How can a small protein grip a surface where greasy methionine and phenylalanine side chains lie among acidic and other polar groups? That is the problem posed by this site on large ribosomal subunit protein uL22c from Huperzioideae. All structures and changes in binding described here come from computation, not measurement.

Target sequence: MKIGNDSNKEVKIFVKNIHMSAYKLRRVVNQIRGHSYGEAVMILEFMPYRACYPVLKLVSNAAENANHKMGLRKADLFVSEVKVDAGSFAKRLRLRAQGRNYPIHKPTCHITIILKKKSVYKEEL

Starting 66-residue minibinder: DDSVFDEFPEPLKKFRDQFKKLIDELREQGNERLIRIVLKLLKRIVAAKDKEKLEKLKERVEEEIQ

Computed backbone of the complex, before any changes:
């Protein structure tokens, strides 16, 4: 249908059920949105938040997929989109309910990461 | 912008000089976005006096220059 995006190949990684609040992950991903892969890795590696490690791992995996599957150099990639969605809560069926209920509601969330190839076209001379 | 270099304590003074050189190289490349990122990270790492992270950041910046 739309043809103009073949040169804008992208790698999308979606991961569900990360056991961390969406707030903590959003704090981290907001720092890397729009940055090149090298910049994002540098930011994630040196930020002092626990949420940085899962994000760094996902960004690295996405870059490796782009390199292996599409031949894109990691240096040419940038973080086009990163978003965090709150995961589904489960009002779970309790298998046992014995006078002491343990309402264990651990926050979960989902991360979507899209890497795209940078466009570095300059005006022709 | 370069005010972080005034905040280096004496045990980290050689890192200060090394990072000044790296920032100058990034300026020669015109990579102002990376300069802002590095300075922001330096401010945090120098305040924490984390020598190990300072060395790792230096290595990372050197990789980006190449």
């Amino acid at each position: 249908m739309k043809i103009g995006n073949d040169s804008n190949k992208e790698v999308k990684i979606f991961v569900k059920n990360i056991h961390m609040s969406a707030y903590k992950l959003r704090r981290v991903v907001n720092q890397i949105r729009g940055h090149s892969y090298g910049e994002a890795v540098m930011i994630l590696e040196f930020m002092p938040y626990r949420a940085c490690y899962p994000v760094l791992k996902l960004v690295s995996n996405a870059a490796e997929n782009a390199n292996h599957k599409m031949g894109l150099r990691k240096a040419d990639l940038f973080v086009s989109e990163v978003k965090v969605d709150a995961g589904s809560f489960a009002k779970r069926l309790r298998l046992r309910a014995q006078g002491r209920n343990y309402p264990i509601h651990k926050p979960t969330c989902h991360i979507t990461i899209i890497l795209k190839k940078k466009s570095v076209y300059k005006e022709e001379l | 912008d370069d005010s972080v270099f005034d905040e280096f304590p004496e045990p980290l003074k050689k890192f200060r000089d090394q990072f000044k050189k790296l920032i100058d190289e990034l300026r020669e490349q015109g990579n102002e976005r990376l300069i802002r990122i590095v300075l922001k990270l330096l401010k945090r790492i120098v305040a924490a006096k984390d020598k190990e992270k300072l060395e790792k950041l230096k290595e990372r910046v050197e990789e980006e220059i190449q």

The binder meets the target through its third and fourth helices. Each mutant is made from the best design so far and compared with it.

Problem: How do glutamine in place of Arg33 and asparagine in place of Glu64 alter the binder's interaction with the target?

Solution: They leave the predicted interaction essentially unaltered and are not kept. On helix 3, Gln33 retains arginine's hydrogen bond and packing with target His35, but loses the salt bridge to target Glu39 and the hydrogen bond to target Gly34's backbone, suggesting these are dispensable. Position 64, on helix 4, only grazes the target either way.

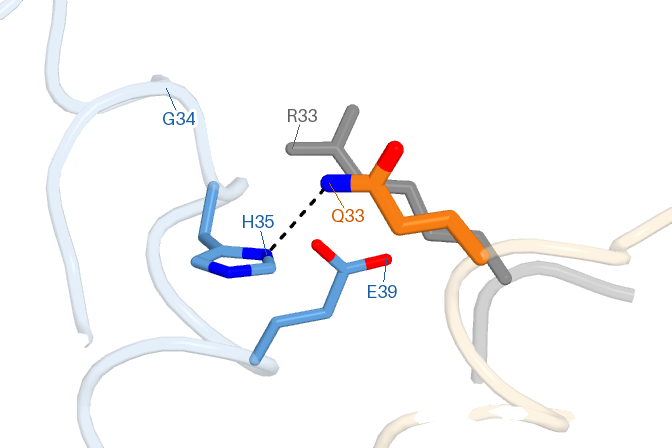
Glutamine (orange) in place of Arg33 (gray), with target Gly34, His35 and Glu39 (blue). Here and below, any dashes link polar atoms that lie close in one sampled model; the description keeps to bonds found in a majority of the models.

Problem: Which direction does binding move with tryptophan in place of Arg44 and phenylalanine in place of Arg60?

Solution: Downward, by prediction. Arg44 on helix 3 rests against target Pro48, while Arg60 on helix 4 pairs with target Glu45. Losing that salt bridge may hurt, but the mutant cannot be placed reliably, so its contacts are unknown.

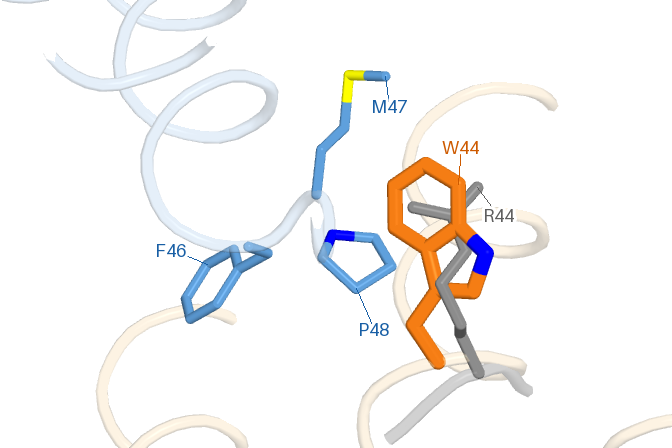
Tryptophan in place of Arg44, with target Phe46, Met47 and Pro48.

Problem: Do isoleucine in place of Arg33 and glutamate in place of Leu41 weaken or strengthen binding?

Solution: They weaken predicted binding, and no dependable complex emerges. Leu41 on helix 3 lies against target Met42 and Phe46, an oily patch that probably cannot compensate a carboxylate for shedding its water.

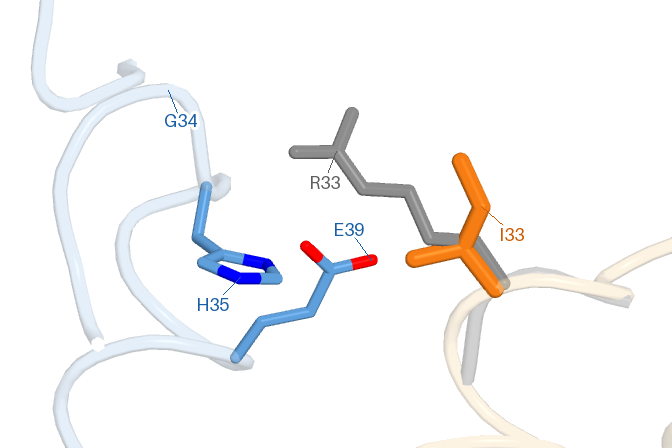
Isoleucine in place of Arg33, overlaid on the earlier pose, with target Gly34, His35 and Glu39.

Problem: Would a mutant with asparagine in place of Arg33 and histidine in place of Ile37 outcompete the best design so far?

Solution: No, it is expected to lose, so the starting design stands. Ile37 on helix 3 fits against target His35, Glu39 and Ile43. A histidine ring might crowd that space, though the mutant's position is too uncertain to tell.

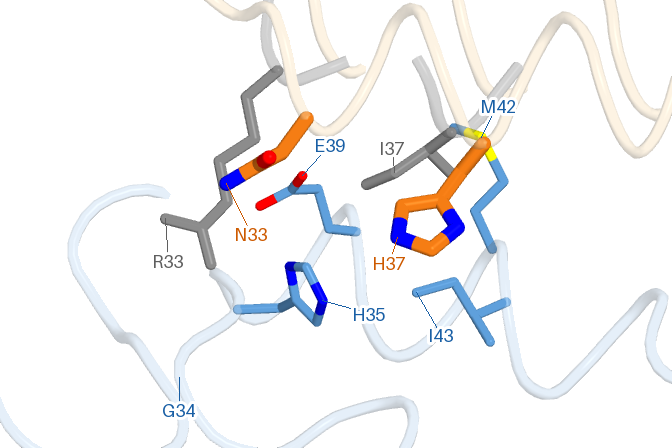
Histidine in place of Ile37 and asparagine in place of Arg33, with target Gly34, His35, Glu39, Met42 and Ile43.

Problem: Is binding enhanced by leucine in place of Arg33 and phenylalanine in place of Arg44?

Solution: Yes, predicted binding is greatly enhanced, and both mutations carry forward. Where Arg44 meets only target Pro48, Phe44 spreads across target Gln31, Met47, Pro48 and Tyr49. Leu33 trades arginine's polar bonds for packing against target Glu39, and binder Leu41 now reaches target Ile43 and Met47. Burying more nonpolar surface plausibly outweighs some packing lost elsewhere, though neither mutation can take sole credit.

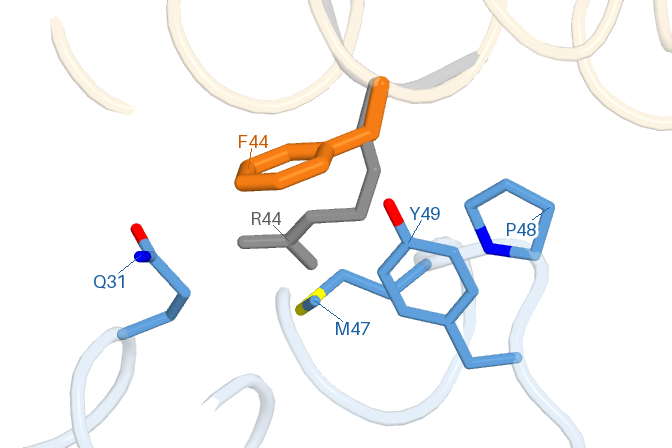
Phenylalanine in place of Arg44, the old binder overlaid on the new pose, with target Gln31, Met47, Pro48 and Tyr49.

Problem: True or false: with serine in place of Ile37, the binder no longer binds as well as the best design so far?

Solution: False; it is predicted to bind better, and serine stays. Ile37 by now leans on target Glu39, whereas Ser37 hydrogen-bonds to target Gln31 and His35 and touches target Ile43. The binder shifts, moving Leu33 onto target Gly34 and His35 and letting its own Asn31 hydrogen-bond to target Glu39. A small hydroxyl-bearing side chain seems to suit this polar spot.

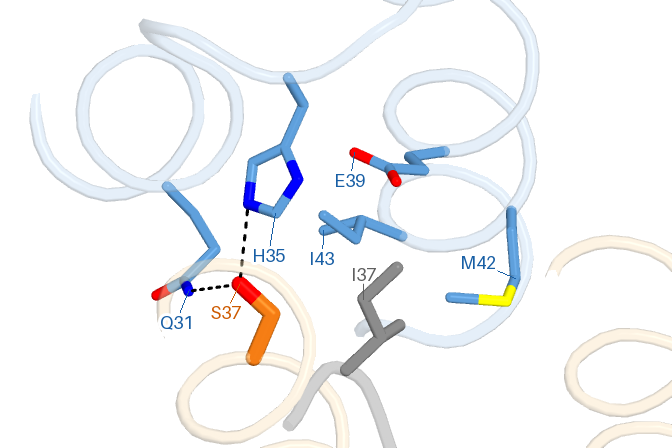
Serine in place of Ile37, with target Gln31, His35, Glu39, Met42 and Ile43.

Problem: How do phenylalanine in place of Leu33 and arginine in place of Phe44 alter the interaction?

Solution: The computed interaction is sharply diminished, with no trustworthy structure to inspect. Leu33 covers target Gly34 and His35, and Phe44 covers target Pro48 and Tyr49, so disturbing either patch could be responsible.

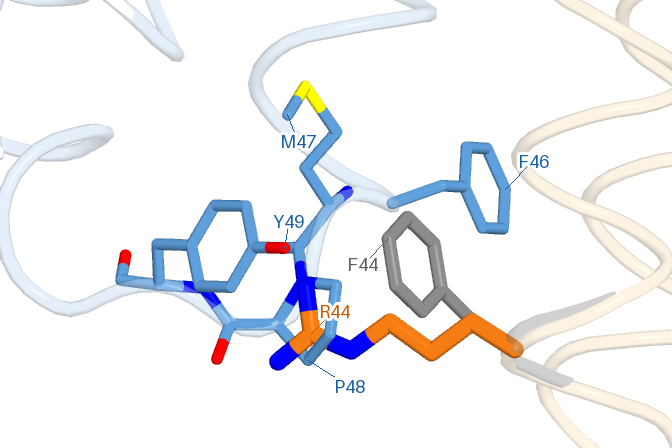
Arginine in place of Phe44, overlaid on the earlier pose, with target Phe46, Met47, Pro48 and Tyr49.

Problem: Which way does binding move with tyrosine in place of Lys40 and aspartate in place of Val61?

Solution: Steeply downward in the prediction, which leaves the binder's placement unresolved. Lys40 on helix 3 hydrogen-bonds to target Gln31, and Val61 on helix 4 brushes target Met42. Tyrosine may forfeit that bond, while aspartate may bring charge into greasy surroundings.

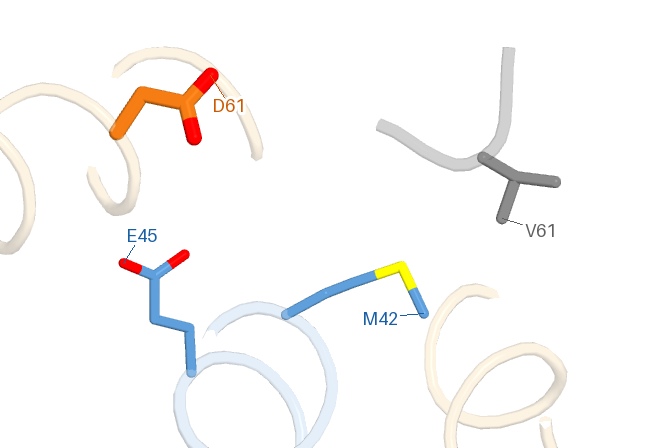
Aspartate in place of Val61, overlaid on the earlier pose, with target Met42 and Glu45.

Problem: Do glycine in place of Lys14 and arginine in place of Lys56 weaken or strengthen binding?

Solution: Neither; modelled binding is steady, and the pair is dropped. Position 14 on helix 2 makes no lasting target contact. On helix 4, Arg56 lies against target Phe46 as lysine does, one long cationic side chain apparently serving as well as another.

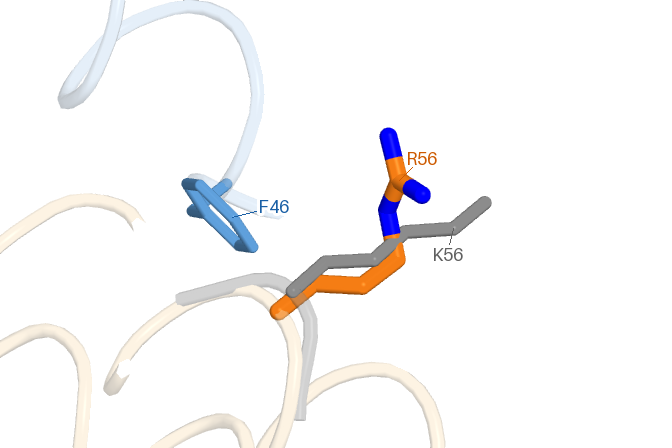
Arginine in place of Lys56, with target Phe46.

Problem: Would a mutant with isoleucine in place of Leu26 and leucine in place of Glu64 outcompete the best design so far?

Solution: Yes, it is predicted to, and both mutations are kept. Glu64 sits close to the like charge of target Glu39. Leu64 removes that pairing, keeps the packing with target Gly38 and Glu39, and reaches target Met42, against which binder Val61 also settles. Relieved repulsion and added packing are likely reasons, although position 26 on helix 2, with no steady target contact, could contribute indirectly.

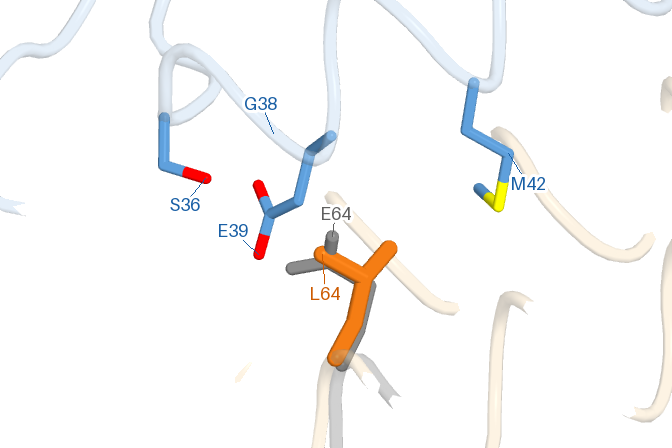
Leucine in place of Glu64, with target Ser36, Gly38, Glu39 and Met42.

Problem: Is binding enhanced by lysine in place of Leu33 and methionine in place of Arg60?

Solution: No, predicted binding is much diminished. Lys33 keeps leucine's contact with target His35 but not target Gly34, and Met60 exchanges the salt bridge to target Glu45 for simple packing. Binder Ser37 also loses its hydrogen bond to target Gln31. New nonpolar contacts seemingly fail to repay these losses.

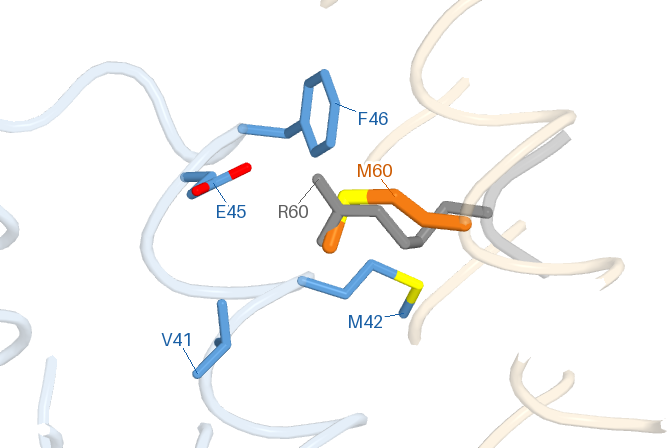
Methionine in place of Arg60, with target Val41, Met42, Glu45 and Phe46.

Problem: True or false: with lysine in place of Leu33 and asparagine in place of Leu41, the binder no longer binds as well as the best design so far?

Solution: True; it is expected to bind far less well. Leu41 spans target Ile43, Phe46 and Met47, of which Asn41 retains only Phe46, probably a poor trade on so oily a surface. Lys33 hydrogen-bonds to target Gly34's backbone, but binder Ser37 again loses its bond to target Gln31.

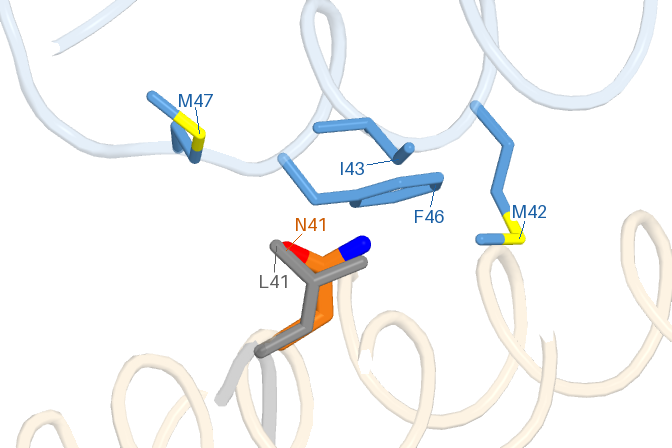
Asparagine in place of Leu41, with target Met42, Ile43, Phe46 and Met47.

Problem: How do tyrosine in place of Phe15 and phenylalanine in place of Leu57 alter the interaction?

Solution: The modelled interaction is about the same, and neither is retained. Position 15 on helix 2 has no persistent target contact. On helix 4, Phe57 meets target Met42 and Phe46 just as leucine does, so the ring appears tolerated without adding anything.

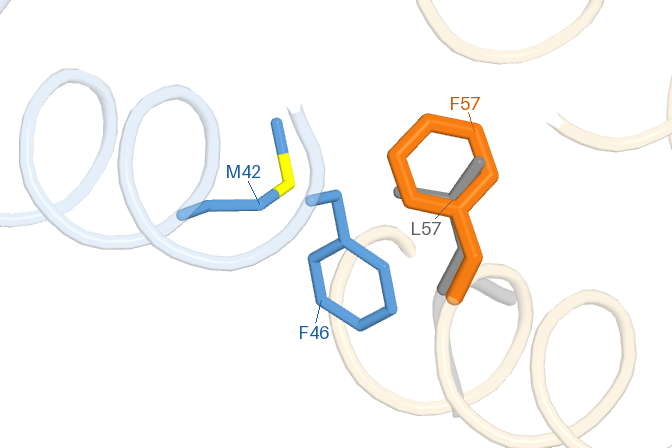
Phenylalanine in place of Leu57, with target Met42 and Phe46.

Problem: Which direction does binding move with tyrosine in place of Ser37 and valine in place of Leu57?

Solution: Far downward, as computed, and without a reliable bound structure. Tyrosine is probably too large for serine's niche beside target Gln31 and His35, while the shorter valine may struggle to reach target Met42 and Phe46.

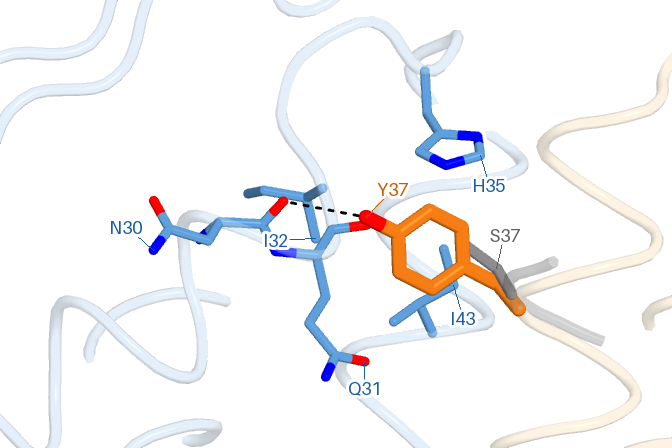
Tyrosine in place of Ser37, with target Asn30, Gln31, Ile32, His35 and Ile43.

Problem: Do leucine in place of Phe44 and tryptophan in place of Lys53 weaken or strengthen binding?

Solution: They weaken predicted binding severely. Leucine may cover target Pro48 and Tyr49 less well than a flat ring, and tryptophan adds bulk on helix 4 where Lys53 merely skims target Phe46. With the mutant's placement uncertain, the cause stays open.

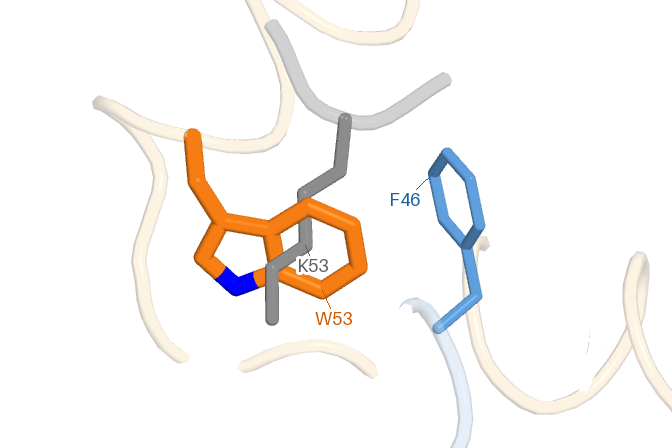
Tryptophan in place of Lys53, overlaid on the earlier pose, with target Phe46.

Problem: Would a mutant with phenylalanine in place of Leu33 outcompete the best design so far?

Solution: No, it is predicted to lose by a wide margin. Phe33 touches target His35 but gives up leucine's contact with target Gly34. Binder Ser37 loses its bond to target Gln31, and binder Val61 its packing with target Met42, suggesting that the ring unseats other parts of the interface.

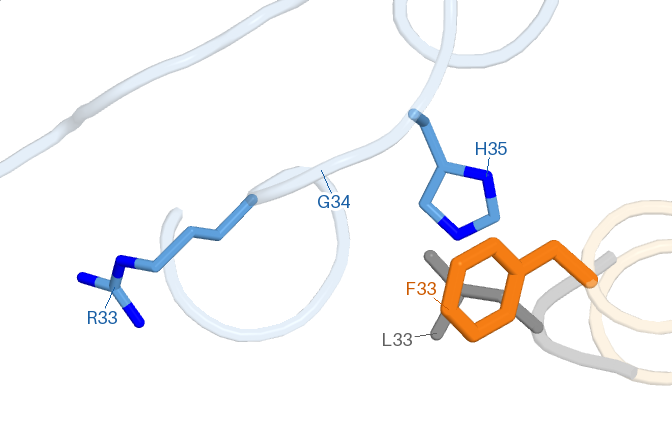
Phenylalanine in place of binder Leu33, with target Arg33, Gly34 and His35.

The best design overall carries Ile26, Leu33, Ser37, Phe44 and Leu64. It is predicted to bind far better than the start, with a confidently modelled interface.

Final sequence: DDSVFDEFPEPLKKFRDQFKKLIDEIREQGNELLIRSVLKLLKFIVAAKDKEKLEKLKERVEELIQ

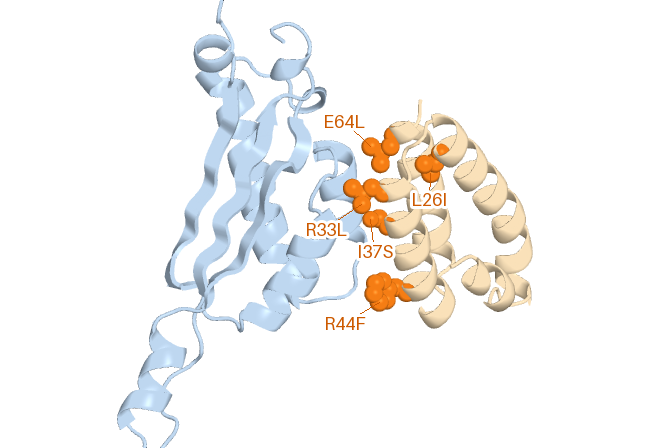
The final complex, with the target pale blue, the binder pale orange and side chains that differ from the start as orange spheres.

For the target's greasy surface, the predictions favor nonpolar partners: Leu41 against target Ile43, Phe46 and Met47; aromatic Phe44 against target Pro48 and Tyr49; leucine or phenylalanine at 57 against target Met42 and Phe46; and Val61 and uncharged Leu64 against target Met42. At the polar edge they favor small, hydrogen-bonding Ser37 beside target Gln31 and His35, with Leu33 over target Gly34 and His35. They also favor keeping Lys40 for target Gln31 and Arg60 for target Glu45.

Only serine's advantage at 37 and phenylalanine's cost at 33 are seen in isolation; the other preferences are inferred from paired mutations. With that caution, the predictions argue against rings at binder positions 33 and 37, polar or charged side chains at 41 and 61, and an acid at 64 facing target Glu39.